# A nanobody against a Nocardioides response regulator

The target is a response regulator transcription factor from Nocardioides, possibly just one domain of it.

Target sequence: MTCTRVTSIQSRRPPHPGNLTDREHQVVALIARGCSNHEIAGQLYLSINSVKTYIRSAYRKIGVTRRTQAVIWAIAHDVNENGADQATG

Starting nanobody, numbered sequentially along the chain: QVQLVESGGGLVQAGGSLRLSCAASGSTFSDNAMGWYRQAPGKQRELVAAIDELGGTNYADSVKGRFTISRDNAKNTVYLQMNSLKPGDTAVYYCNLQVPRRGGNDNYWGQGTQVTVSS

All structures and binding effects described here were computed, and none was measured.

## Binder residues facing Ser47, Arg23 and Tyr45

The first variant put glutamate in place of the binder's Asp52 and proline in place of Thr57 in CDR2, with arginine in place of Gln98 and alanine in place of Asp106 in CDR3. Relative to the running best, still the starting design, these mutations weakened the predicted interaction. Asp52 had packed against the target's Leu46 and hydrogen-bonded to Ser47, including its backbone, and to Ser50. Gln98 had rested on the target's Tyr45, while Thr57 only grazed Ser47 and Asp106 had no lasting contact. Glutamate's extra carbon may have carried the carboxylate past the serines, but the variant could not be placed reliably and no single mutation could be blamed.

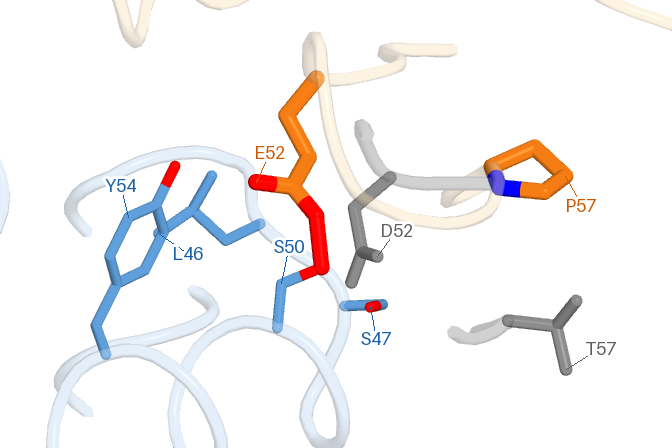
Glutamate in place of Asp52 and proline in place of Thr57 near the target's Leu46, Ser47, Ser50 and Tyr54, with old side chains gray, new ones orange and target residues blue. The close-ups each come from a single predicted structure, whose polar contacts are dashed; the text goes by what most predictions agree on, which may be fewer bonds.

The next variant had histidine in place of Asp52, asparagine in place of Glu53, and tyrosine in place of both Gln98 and Arg101. Predicted binding dropped, and the starting design was retained. Glu53 had formed a salt bridge with the target's Arg23, and had packed against and hydrogen-bonded to Tyr54. Arg101 had only brushed the target's Asp22 and Gln26. Removing both CDR2 carboxylates was a plausible cost, though the tyrosines may have contributed, and no dependable pose emerged to settle it.

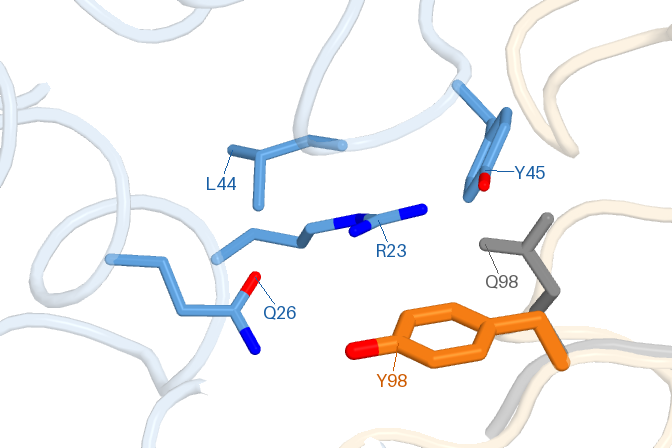
Tyrosine in place of Gln98, overlaid on the earlier pose near the target's Arg23, Gln26, Leu44 and Tyr45.

## The CDR3 loop

Phenylalanine in place of Pro100, with glutamine in place of Asn107, appeared to boost predicted binding greatly, and this variant became the running best. Pro100 had packed against the target's Arg23 alone, whereas Phe100 reached Tyr45 as well. An aromatic ring suits such a site, since it can lie against both an arginine and another ring. The binder shifted, and its Asn105 lost a hydrogen bond to the target's Gln26. Position 107 made no lasting contact in either form, so phenylalanine was the likelier source of the gain, although it was not tested alone.

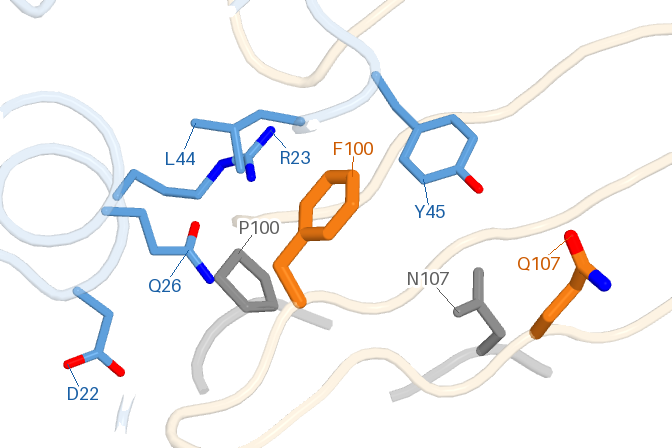
Phenylalanine in place of Pro100 and glutamine in place of Asn107, with the target's Asp22, Arg23, Gln26, Leu44 and Tyr45.

The variant with glutamine in place of Arg102 showed sharply reduced binding in the prediction and was set aside. In the running best, Arg102 formed a salt bridge with the target's Asp22, hydrogen-bonded to His16 and the backbone of Pro14, and packed against His16 and Arg13, despite sharing the latter's charge. Glutamine is shorter and neutral, and the variant had no trustworthy pose. With the loop arranged this way, the arginine's contacts apparently outweighed the repulsion.

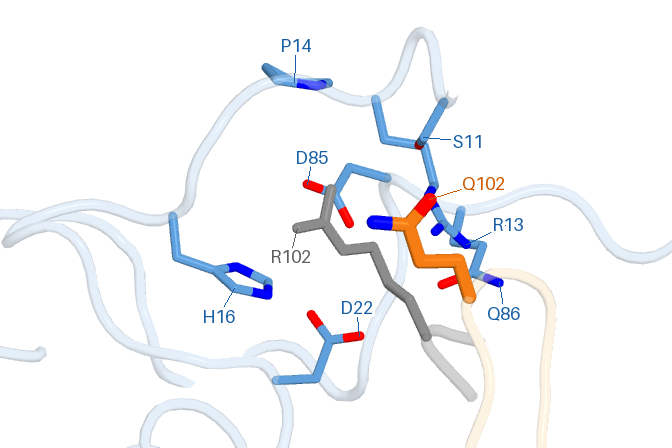
Glutamine in place of Arg102, overlaid on the earlier pose near the target's Arg13, Pro14, His16 and Asp22.

What valine in place of Gln98 produced was much weaker predicted binding, so the running best stood. Gln98 had lain against the target's Tyr45. Valine is shorter and branches next to the backbone, so with these neighbours it may have covered the ring poorly, but the binder's position was too uncertain to confirm that.

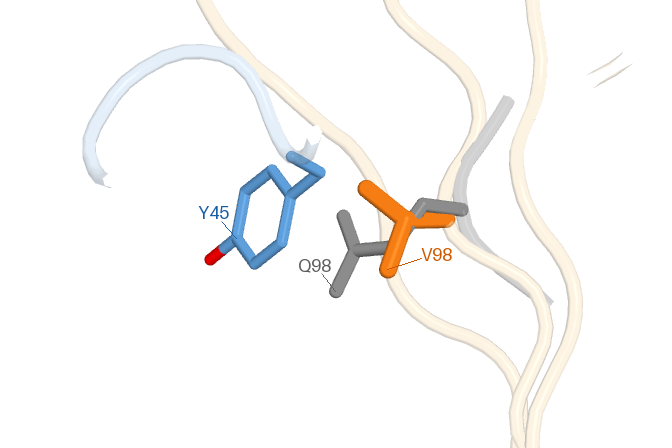
Valine in place of Gln98, overlaid on the earlier pose beside the target's Tyr45.

## Around the target's Arg23 and Ser50

Tyrosine in place of Asp31 in CDR1, with alanine in place of Gly56 in CDR2, gave a variant to drop: it was predicted to bind far worse. Asp31 had only skimmed the target's Arg23, and Gly56 had skimmed Ser47 and Ser50. Such light contacts did not explain the loss, and no credible pose was found. Glycine allows turns that other residues resist, and a negative charge near Arg23 can help at a distance, so either mutation might have been responsible.

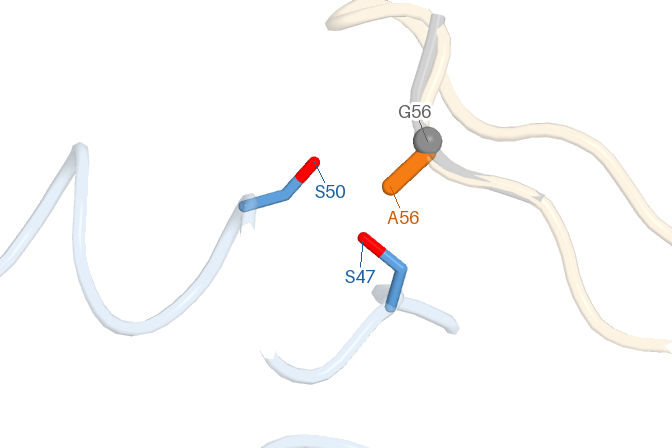
Alanine in place of Gly56, overlaid on the earlier pose near the target's Ser47 and Ser50.

Another variant combined valine in place of Leu54, isoleucine in place of Phe100, proline in place of Arg102 and lysine in place of Gly103. Relative to the running best, it made the modelled interaction much weaker and was discarded. The binder adopted a different pose. Leu54 had packed against Ser50, Thr53 and Tyr54 on a target helix, but Val54 met Arg66 instead. Ile100 lay on Thr68, away from Arg23 and Tyr45, and Pro102 kept none of the arginine's contacts. Lys103 gained a backbone-to-backbone hydrogen bond with the target's Ser36. The new contacts seemed a poor exchange for the old ones.

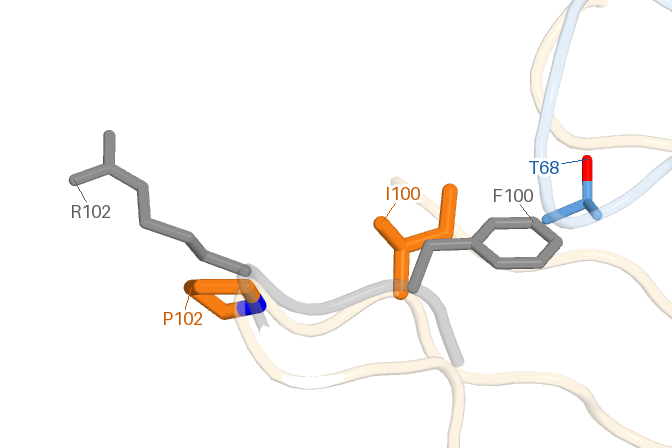
Proline in place of Arg102 and isoleucine in place of Phe100, with the target's Thr68 and the earlier binder overlaid on the new pose.

With tyrosine in place of Glu53 and histidine in place of Phe100, predicted binding fell steeply, leaving the running best unchanged. Both original residues had engaged the target's Arg23, one by charge and the other by packing. Tyrosine cannot form a salt bridge, and histidine offers a smaller, more polar ring. The variant may therefore have loosened both holds on Arg23, though it gave no reliable pose.

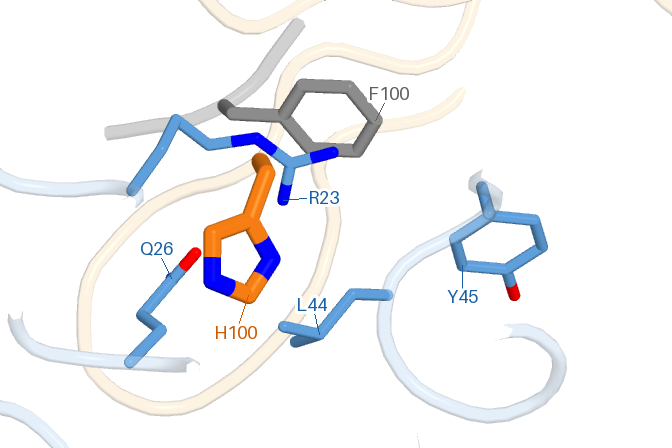
Histidine in place of Phe100, overlaid on the earlier pose near the target's Arg23, Gln26, Leu44 and Tyr45.

## CDR1 and CDR3 at Tyr45

Arginine in place of Ala33 in CDR1 came together with valine in place of Gln98, glutamine in place of Arg102 and glutamine in place of Asn105. In the calculations this set appeared to boost binding, and it became the running best. The pose shifted. Ala33 and Asn105 had hardly reached the target's Tyr45, but the longer Arg33 and Gln105 both packed against it, as did Val98. Gln102 gave up the arginine's contacts, including the like-charge approach to Arg13, and only grazed the target's Ile9 and Ser11.

Val98 and Gln102 had each been strongly unfavorable alone, so their effects depended on the surrounding residues. Fuller packing around Tyr45 may have made them tolerable, but no single mutation could be credited.

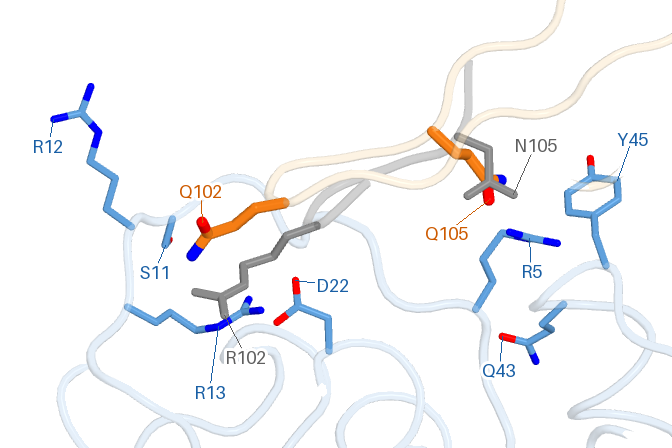
Glutamine in place of Arg102 and of Asn105, with the target's Ser11, Arg13, Asp22 and Tyr45 and the earlier binder overlaid on the new pose.

## The CDR2 carboxylates and their CDR1 neighbours

The variant with arginine in place of Asp52 showed greatly reduced predicted binding and was not kept. Asp52 had still been packing against the target's Leu46 and hydrogen-bonding to Ser47 and Ser50. A short carboxylate can accept hydrogen bonds from backbone amides and serine hydroxyls, whereas arginine is a long, positive donor. No convincing pose remained, and this lone mutation suggested a site that needed a compact acceptor.

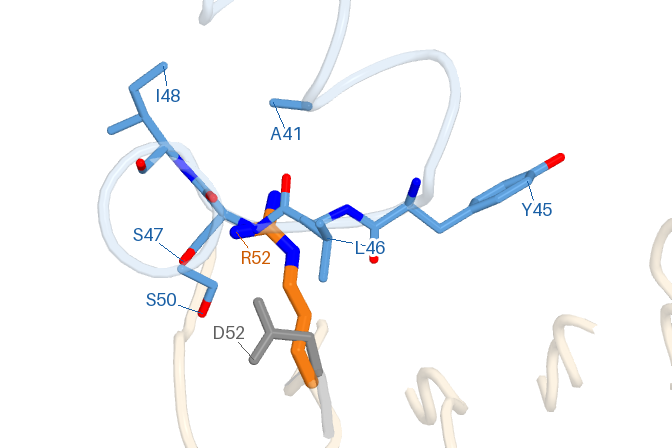
Arginine in place of Asp52, overlaid on the earlier pose near the target's Tyr45, Leu46, Ser47 and Ser50.

What serine in place of Glu53 produced was far weaker computed binding, and it too was rejected. The salt bridge to the target's Arg23 and the hydrogen bond to Tyr54 disappeared, leaving Ser53 in faint contact with Tyr54. The binder's Asp31 picked up a salt bridge to Arg23, but this did not make up the loss. Glutamate's value probably lay in having the charge and reach to engage both partners.

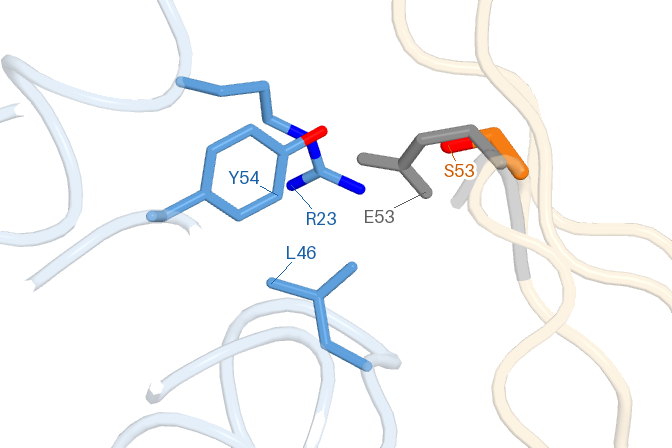
Serine in place of Glu53, with the target's Arg23, Leu46 and Tyr54.

Tryptophan in place of Asp31, with leucine in place of Arg33, made another variant to drop, with much poorer predicted binding. Asp31 had sat at the edge of the target's Arg23, and Arg33 against Tyr45. Leucine lacks arginine's length and flat, charged tip, while tryptophan added bulk and removed a negative charge. Without a settled pose, these effects could not be separated.

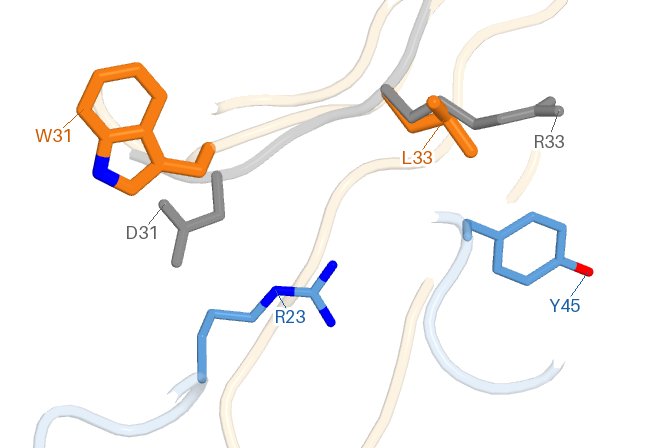
Leucine in place of Arg33 and tryptophan in place of Asp31, overlaid on the earlier pose near the target's Arg23 and Tyr45.

Relative to the running best, valine in place of Arg33 and asparagine in place of Asp52 weakened the predicted interaction severely, and neither was carried forward. Asparagine keeps aspartate's shape but loses its charge and trades an acceptor for a donor, which may have disturbed the bonds to the target's Ser47 and Ser50. Valine may equally have fallen short of Tyr45. The modelling left the binder's placement unresolved.

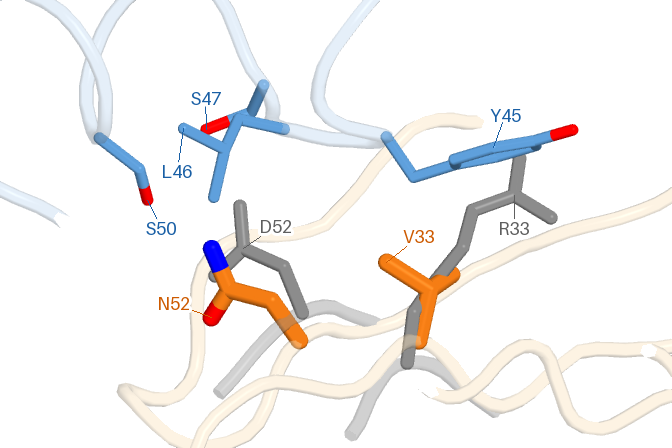
Asparagine in place of Asp52 and valine in place of Arg33, overlaid on the earlier pose near the target's Tyr45, Leu46, Ser47 and Ser50.

Given methionine in place of Arg33 and aspartate in place of Glu53, predicted binding dropped sharply, so the running best stayed. Aspartate preserved the charge but may have been too short to span the target's Arg23 and Tyr54. Methionine kept much of arginine's length without the charged group that can stack on a ring such as Tyr45. Again there was no reliable pose, and either mutation could have done the damage.

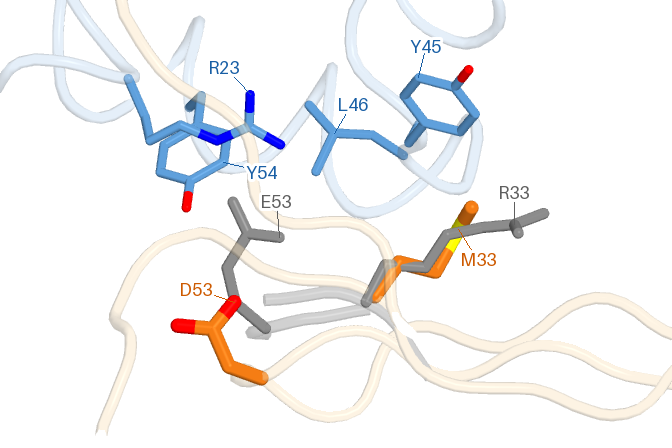
Aspartate in place of Glu53 and methionine in place of Arg33, overlaid on the earlier pose near the target's Arg23, Tyr45 and Tyr54.

## Packing against the target's tyrosines

Leucine in place of Val98 appeared to boost computed binding, and this variant became the running best. Both side chains packed against the target's Tyr45. Elsewhere, the binder's Phe100 lost a contact with Leu44 and Gln105 came away from Tyr45, so the contacts alone did not explain the gain. Leucine's extra reach may have given a closer fit to the ring.

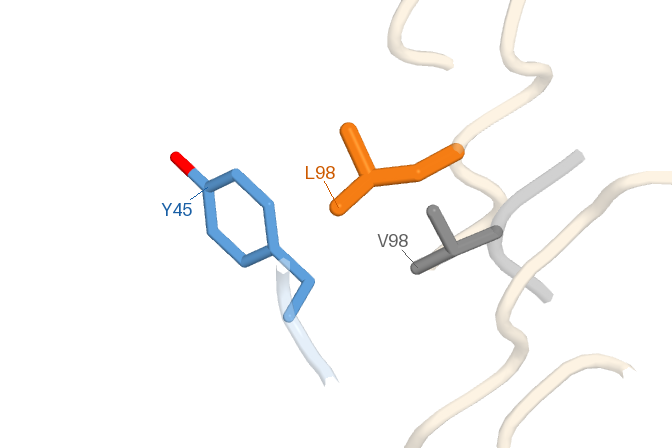
Leucine in place of Val98 beside the target's Tyr45.

The variant with tyrosine in place of Leu54 and serine in place of Gly56 showed much lower predicted binding and was not adopted. Leu54 had fitted against the target's Ser50, Thr53 and Tyr54, with Gly56 just touching Ser47 and Ser50. Larger side chains may have crowded the helix or strained the CDR2 turn, though the pose was too doubtful to show which.

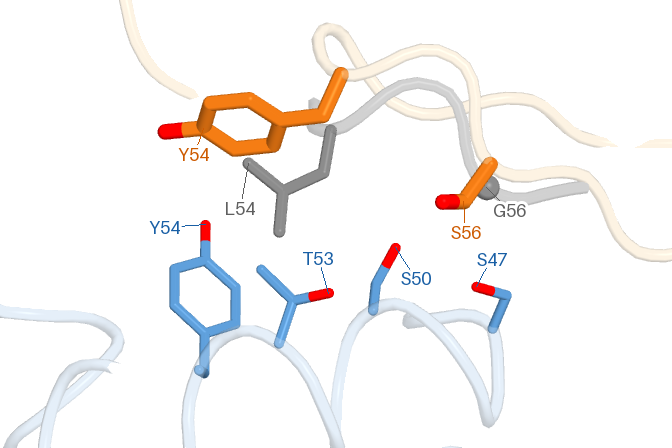
Tyrosine in place of Leu54 and serine in place of Gly56, overlaid on the earlier pose near the target's Ser47, Ser50, Thr53 and Tyr54.

## The interface as a whole

The best design overall was the Leu98 variant, which carried Arg33, Leu98, Phe100, Gln102, Gln105 and Gln107. It was predicted to bind far better than the starting nanobody, and its interface was modelled with confidence.

Final sequence: QVQLVESGGGLVQAGGSLRLSCAASGSTFSDNRMGWYRQAPGKQRELVAAIDELGGTNYADSVKGRFTISRDNAKNTVYLQMNSLKPGDTAVYYCNLLVFRQGGQDQYWGQGTQVTVSS

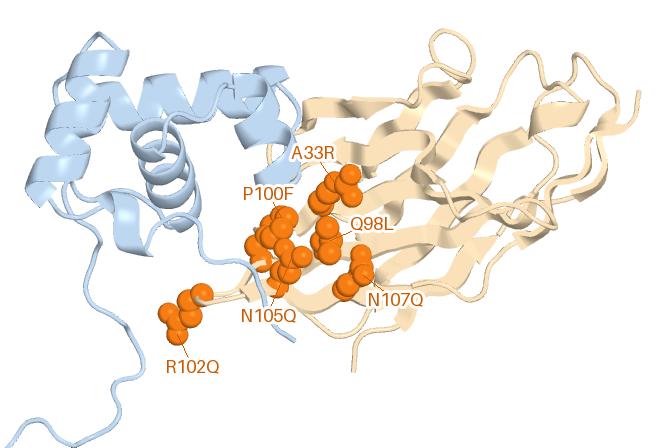
The whole final complex, with the target pale blue, the binder pale orange and side chains that differ from the start as orange spheres.

The predictions favored keeping CDR2 as it began. That meant a short carboxylate at binder position 52 for the target's Ser47 and Ser50, a longer one at 53 for Arg23 and Tyr54, and leucine at 54 against the helix, with Asn58 also resting on Ser47. They also favored surrounding the target's Tyr45 with a long arginine at 33, leucine at 98 and an aromatic phenylalanine at 100 that reached Arg23 too. Position 102 depended on context, and ended as a neutral glutamine packed against the target's Arg13.

The clearest things to avoid were reversing the charge at 52 and putting a small neutral residue at 53. Aromatics at 31, replacements for Leu54 or Gly56, and hydrophobic substitutes for Arg33 also fared badly, though only ever alongside other mutations. At 98 and 102, the predictions favored judging a mutation together with its neighbours, since changes that lost alone formed part of a combination that gained.